A phenylalanine on a loop near the start of the target chain is the landmark of this site, with side chains from both of the binder's helices gathered around it. The target is peptide-methionine (R)-S-oxide reductase from Oikopleura dioica, possibly a single domain of it, and the binder is a 66-residue miniprotein. All structures and binding effects described here come from computation, and none has been measured.

Target sequence: MLAAEFKKPKMHCVEGKRKENFRKRFSEEELRKRLSVVEYAVTQLGGTDTSGSSRYLEETRNGFYHCVVCTKPLFASTAKFRHCGWPSFDRAQNDSITETVERGQHGVKLTEASCADCGAHLGHKFKDGPTESKLRYCINGSALEFKKAEA

Starting binder: MKAKLEEFPNGVMVTFEAKNLKEAKEIADILLEVLKKKFTEEEYENAMLILKKQGNRYTLFLAKKQ

Computed backbone of the complex, before any changes:
């Protein structure tokens, strides 16, 4: 590993936009100890899972997807549909998601989805979904913990 | 440069201050030359790399994508 000229990975620049005085329930030190490195990067720094990497892409059991940071239930398995690359849901649990509208290049709206209780970054919402709601919550699997429903 | 380094099993994070994003990116490039030594070439080329701005505080995060 001597001074090799490695190709630099793409740098994703992110600005902190969380509600600062709202839901600060956990210290940064506690989260670093509890969360995996990818969970921390996604939920606290706004990172994005590699496409196709989520353990939940093929998850089909009945249950709920909870915020990995604060355990709030965010999505039911019945809202999940297969899209590609990331877990996708056509609706969220009531009052579980804070949405922040941003404008991307060419005036395209981009809506960030974050946990309403703790502010963890989850992913984005789009209006191109296949079901009656027309919604697609495109969510990082690293922001979620699946809990199987009791039969 | 007042840098605070923190390590994860599969990544590293450095918090530092900068006047603006341009300076922060320059500092980040310098830090990456040191931090990449903790990675193989393949790990680094495919790593998750984030620079988060919060006012004048920046967090540089570099992690293996496993």

The site has three parts. The target's loop from F6 to M11 lies against the binder's helices and the start of its third strand. The target's strand from H12 to E15 pairs with that binder strand through backbone hydrogen bonds. A helical patch, including target R32, V37, Y40, A41 and L45, meets the face of the binder's sheet. Every replacement is made in the binder, and each variant is built on and compared with the best design so far, initially the starting one.

What does L49M/L62Q do? It is predicted to diminish binding. Binder L49, on the third strand, rests against target P9, K10 and M11 and shares a backbone hydrogen bond with H12, while binder L62 only grazes P9. The variant cannot be placed reliably on the target. Either the more flexible methionine or the polar glutamine could be responsible.

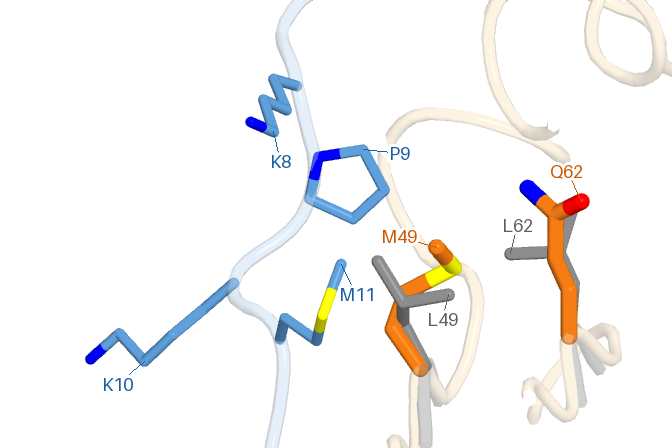
L49M/L62Q beside target K8, P9, K10 and M11, with old side chains in gray, new ones in orange and target residues in blue. These views use one predicted model apiece and draw its polar contacts as dashes; some don't hold up in repeat predictions, and the text doesn't count them.

How does E41V fare? Predicted binding diminishes. Binder E41, on the second helix, lies against target F6, and with valine there the binding geometry becomes uncertain. A greasy side chain might seem a natural partner for an aromatic ring, but valine is shorter than glutamate and its branched shape is less comfortable in a helix.

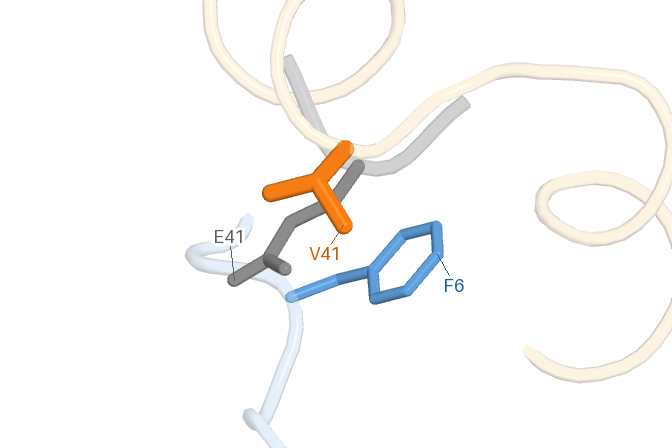
E41V next to target F6.

And E41L/T59V? This pair is predicted to diminish binding too. Leucine offers target F6 a longer hydrocarbon, while valine removes the hydroxyl from binder T59, which touches target L45 from the fourth strand. No dependable complex emerges. The two effects cannot be separated, but neither hydrophobic replacement at position 41 has helped.

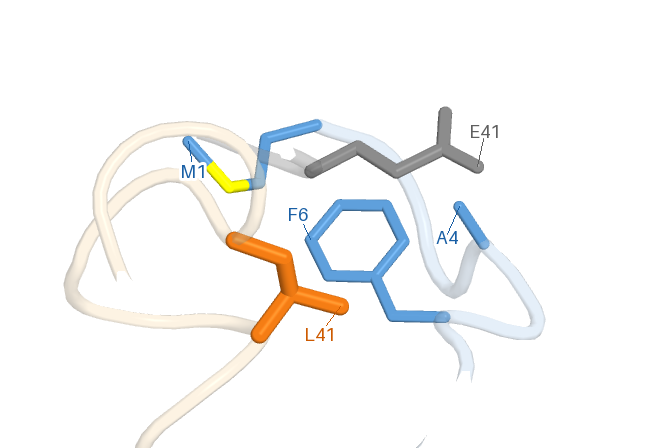
E41L with target M1, A4 and F6, the variant laid onto the earlier design's pose.

What comes of F8V/Y44I? The prediction is diminished binding, with no trustworthy placement of the binder. Binder F8, on the first strand, spans target R32, V37 and Y40, and binder Y44, on the second helix, lies along target F6, K7, K8 and P9. Smaller branched side chains probably cannot cover what these rings do, though either loss might be enough.

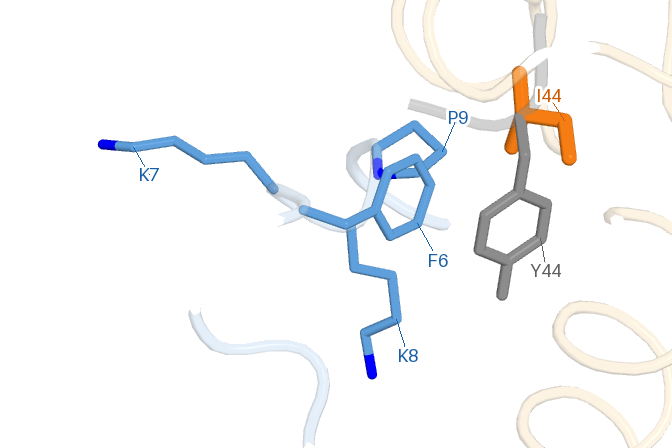
Y44I alongside target F6, K7, K8 and P9.

What about K36M/Y44F? Binding is again predicted to diminish. Binder K36, on the first helix, and Y44 both flank target F6. The replacements keep roughly the same bulk while removing a charge and a hydroxyl, yet the binder's position becomes unclear. At least one of those polar groups may be useful at this loop.

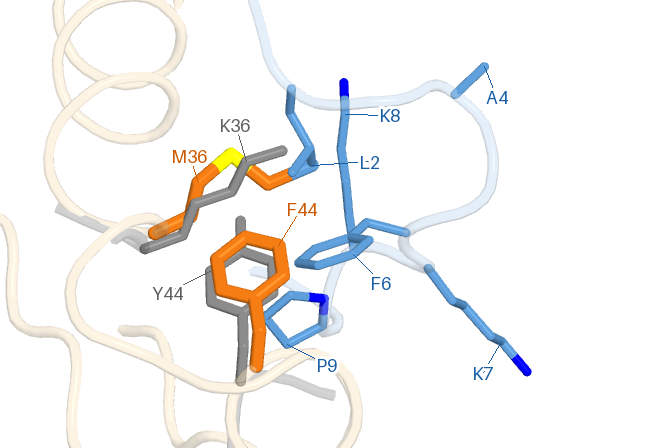
K36M/Y44F near target L2, A4, F6, K7, K8 and P9.

Where does F8R/K36Y lead? It leads to diminished binding in the prediction, and to no convincing arrangement of the two proteins. Arginine brings a positive charge to a binder position that touches target R32, which could be repulsive, and tyrosine puts a rigid ring where a flexible lysine meets target F6. Neither is tested alone.

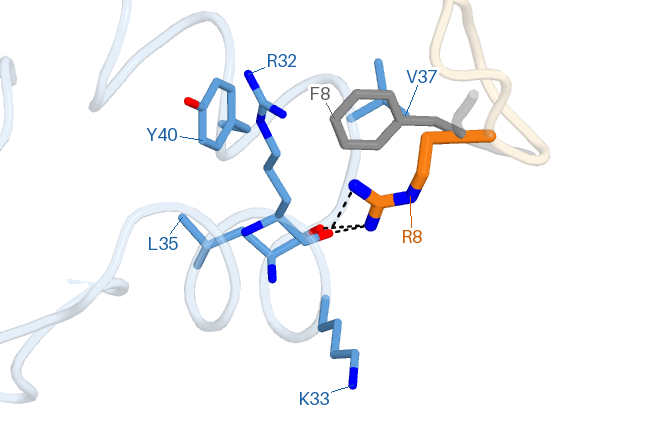
F8R among target R32, K33, L35, V37 and Y40.

What happens with E41Q/F61L? It is predicted to boost binding greatly and becomes the best design so far. Binder Q41 still touches target F6, and L61, on the fourth strand, keeps the phenylalanine's contacts with target V37, A41 and L45. New contacts appear elsewhere: binder E45 hydrogen-bonds to the backbone of target K7, binder I50 meets target A41, and binder K52 reaches target V14.

The smaller leucine may let the sheet settle closer to the target's helix, and glutamine keeps the reach and polarity of glutamate without its charge. The credit belongs to the pair, and both replacements are carried forward.

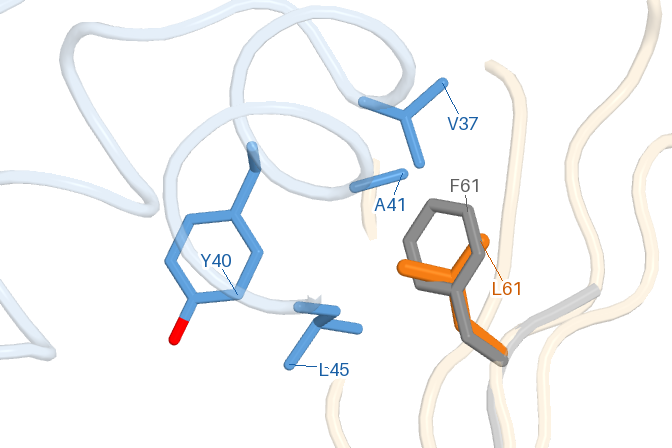
F61L facing target V37, Y40, A41 and L45.

How does Y44Q/K53H compare? It is predicted to diminish binding sharply, leaving the complex poorly defined. Glutamine lacks the flat surface that binder Y44 lays along the target's loop. Binder K53, on the third strand, touches target E15 and forms backbone hydrogen bonds with V14 and G16; histidine is shorter and mostly uncharged, so it may suit that acidic neighbor less. Both changes are plausible causes.

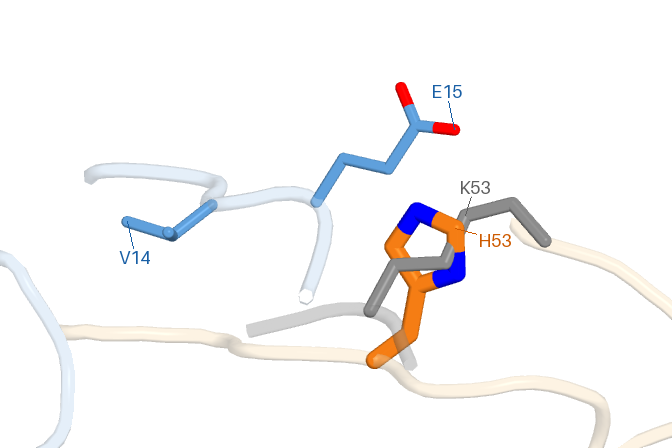
K53H beside target V14 and E15.

What is the effect of G11S/E45G? Predicted binding diminishes greatly, and no reliable binding geometry remains. Binder G11, on the second strand, just brushes target V37, where serine adds bulk and polarity. Glycine at binder position 45 removes the side chain that leans on target K7 and hydrogen-bonds to its backbone, and it may also loosen the second helix. The blame cannot be divided.

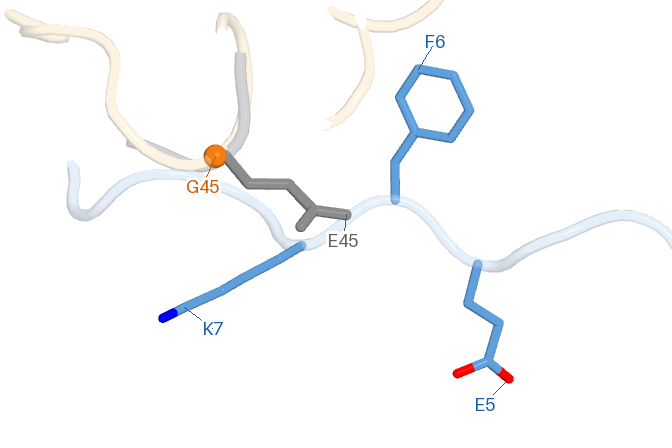
E45G near target E5, F6 and K7.

What does L51Y bring? It is predicted to diminish binding. Like the leucine, the binder's tyrosine touches target M11 and C13 and keeps the backbone hydrogen bonds to H12 and V14. The contacts do not explain the loss, although a large ring may fit these sulfur-bearing side chains less neatly.

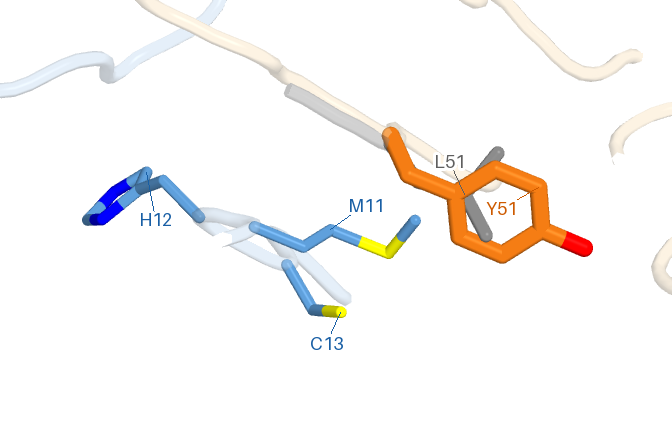
L51Y against target M11, H12 and C13.

And F8M/L51R? Here too, binding is predicted to diminish. Binder M8 keeps target R32, V37 and Y40, but R51 leaves target M11 and C13, and its backbone bonds move from H12 and V14 to V14 and G16. The whole binder shifts. Its P9 and N10 gain contacts with target K33, L35 and S36, while its Y44 loses target K7 and K8 and its E45 loses the hydrogen bond to K7. A charge at a hydrophobic spot may upset the strand pairing, though the methionine could contribute.

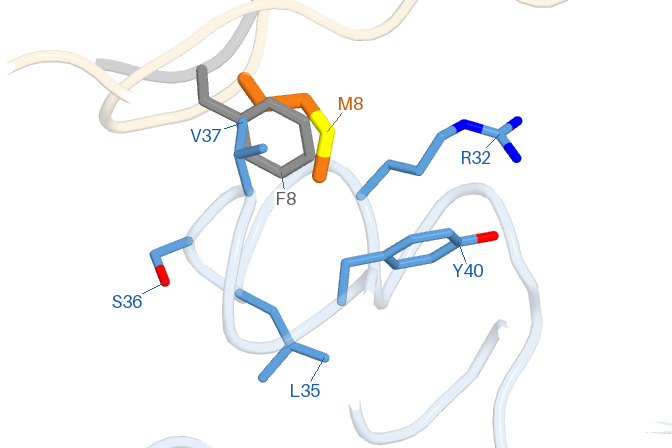
F8M with target R32, L35, S36, V37 and Y40.

How does L51Q do? Diminished binding is the prediction. The binder's glutamine keeps the backbone bonds and target M11 but loses C13. Binder K25 now touches target M11 and binder I50 touches target L45, while binder K4 comes close to the like charge of target R32. Taken together, the variants at position 51 suggest a preference for a medium-sized, nonpolar side chain.

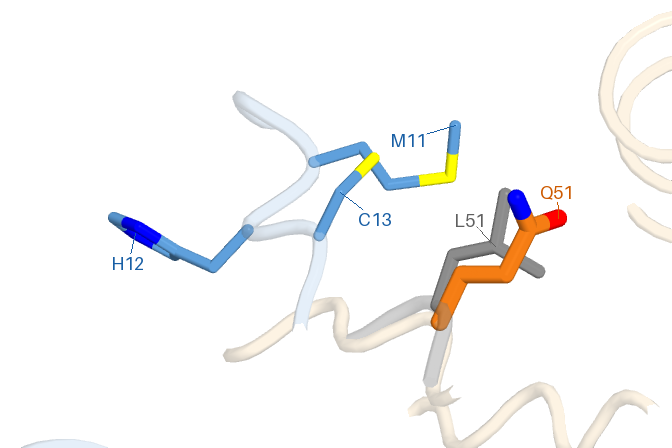
L51Q beside target M11, H12 and C13.

What follows from F8A/L32W? The pair is predicted to diminish binding severely, and the binder has no credible position on the target. Alanine strips away the ring that bridges target R32, V37 and Y40. Tryptophan adds considerable bulk to the binder's first helix, where L32 supports target K8. A gap at one site, crowding at the other, or both could be at fault.

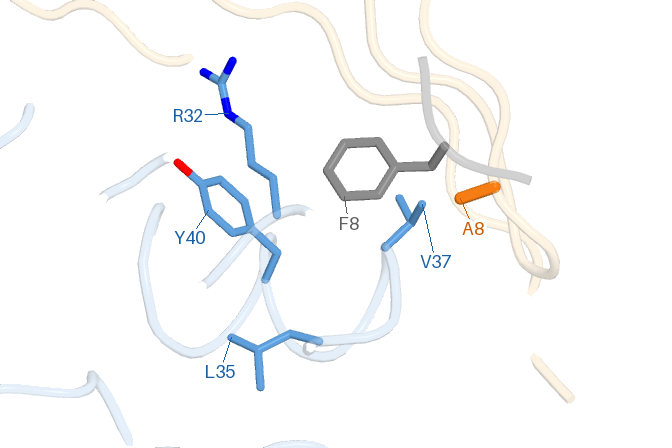
F8A among target R32, L35, V37 and Y40.

What does K52Y do? It is predicted to boost binding, and it is kept in the best design so far. The binder's lysine, on the third strand, touches target V14 and L45 and hydrogen-bonds to the backbone of target Q44. Tyrosine gives up that bond, keeps V14 and L45, and adds target G16. A broad ring seems to cover this junction of strand and helix well enough to outweigh the lost bond.

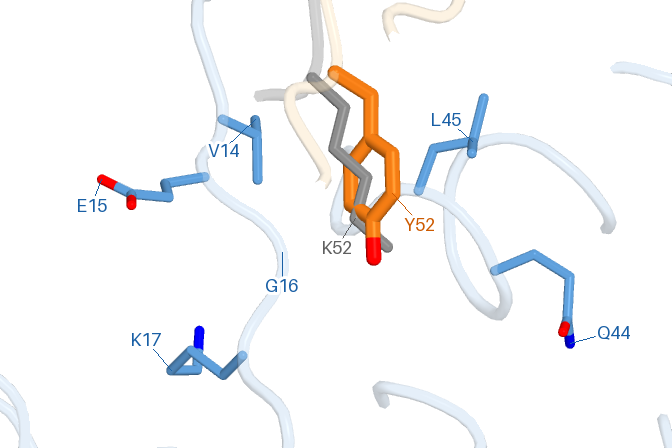
K52Y with target V14, E15, G16, K17, Q44 and L45.

What about L62F? Predicted binding diminishes steeply. Binder L62, on the fourth strand, has only a glancing contact with target P9, and phenylalanine makes no consistent contact with the target. Binder F8 loses target Y40, binder Y44 loses target K8, and binder K4 approaches target R32. The larger ring may disturb the binder's own packing, with effects that spread across the interface.

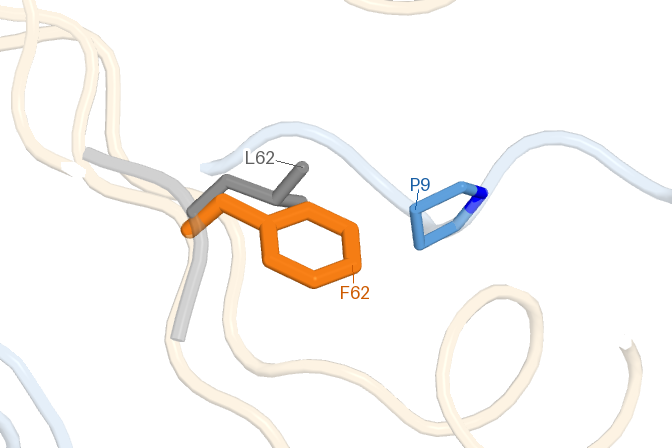
L62F near target P9.

How does F8M/Y44F turn out? It is predicted to diminish binding by a wide margin. Binder M8 holds target R32 and V37 but misses Y40. Binder F44 keeps the tyrosine's contacts along the loop, yet binder L32 loses target K8. Neither replacement is isolated, but every variant that alters binder position 8 or 44 has fared worse.

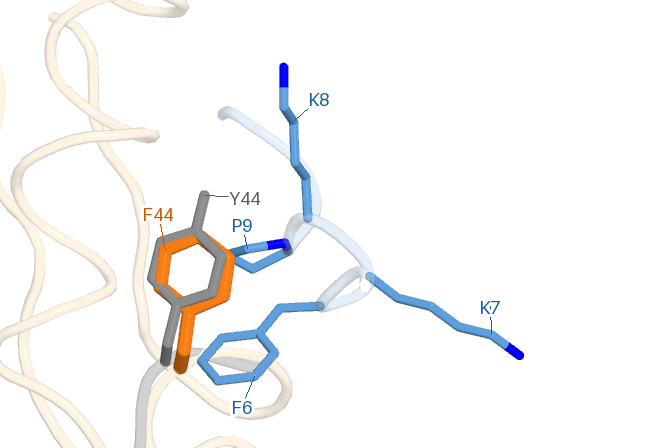
Y44F along target F6, K7, K8 and P9.

What comes of V34K/K53R? The pair is predicted to boost binding, and both replacements join the best design so far. Binder position 34, on the first helix, has no lasting target contact before or after. Binder R53 keeps the lysine's contact with target E15 and its backbone bonds to V14 and G16. The contacts therefore leave the gain unexplained. Arginine may complement the glutamate better, or lysine may favor the binder's helix more than valine does.

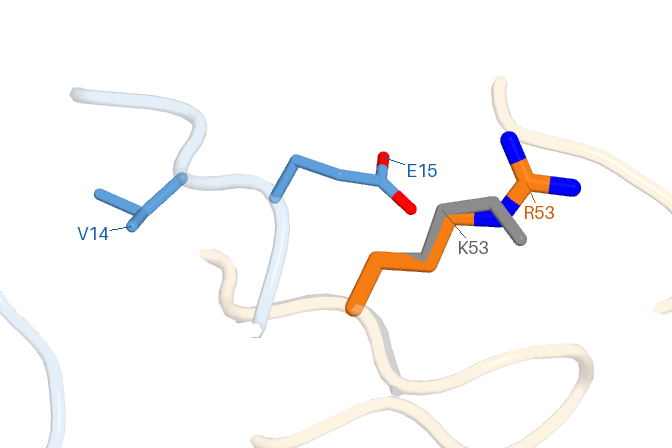
K53R beside target V14 and E15.

What happens with G11A? Binding is predicted to diminish. The added methyl group makes firmer contact with target V37, and binder I50 picks up target G47. However, binder F8 and M13 both lose target Y40, and binder L61 loses V37. The methyl probably acts as a wedge, holding larger side chains away from the target's helix.

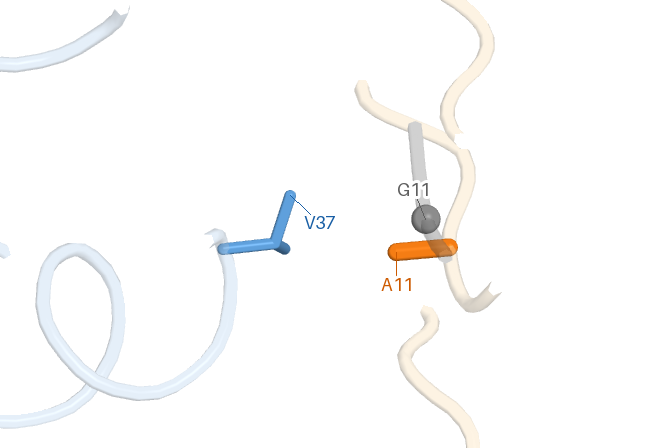
G11A next to target V37.

The best design overall carries V34K/E41Q/K52Y/K53R/F61L. It is predicted to bind far better than the starting design, and its interface is modelled with confidence.

Final binder: MKAKLEEFPNGVMVTFEAKNLKEAKEIADILLEKLKKKFTQEEYENAMLILYRQGNRYTLLLAKKQ

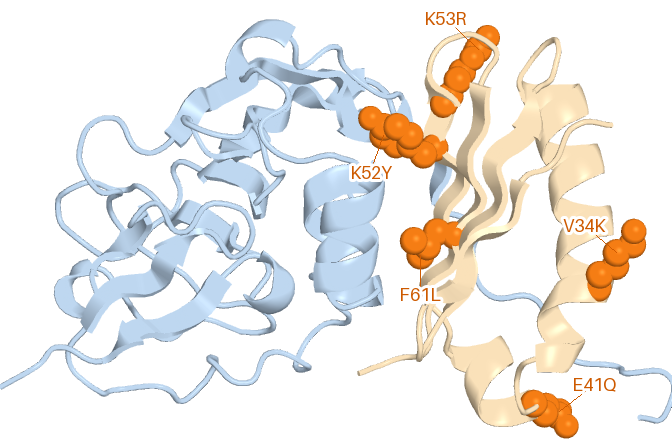
The whole final complex, with the target in pale blue, the binder in pale orange and side chains that differ from the start as orange spheres.

Along the target's F6 loop, the predictions favor binder Y44 lying across the loop, with long, polar-tipped K36 and Q41 flanking the target's phenylalanine. Binder E45 hydrogen-bonds to the backbone of target K7, and binder L32 and D29 meet target K8 with hydrocarbon and negative charge respectively. Along the target's strand, they favor intact backbone pairing, leucines at binder positions 49 and 51, tyrosine at 52 and a positive side chain at 53 beside target E15.

On the helical patch, the favored design sets binder F8 against target R32, V37 and Y40, supported by binder M13, and brings binder I50, T59, L61 and A63 onto the nonpolar surface of target V37, A41 and L45. Salt bridges join binder E6 to target R32 and binder R57 to target E28.

The single replacements argue against valine at binder position 41, an aromatic or polar side chain at 51, and extra bulk at 11 or 62. Giving up F8, Y44 or E45 also looks unwise, though that evidence comes only from paired replacements.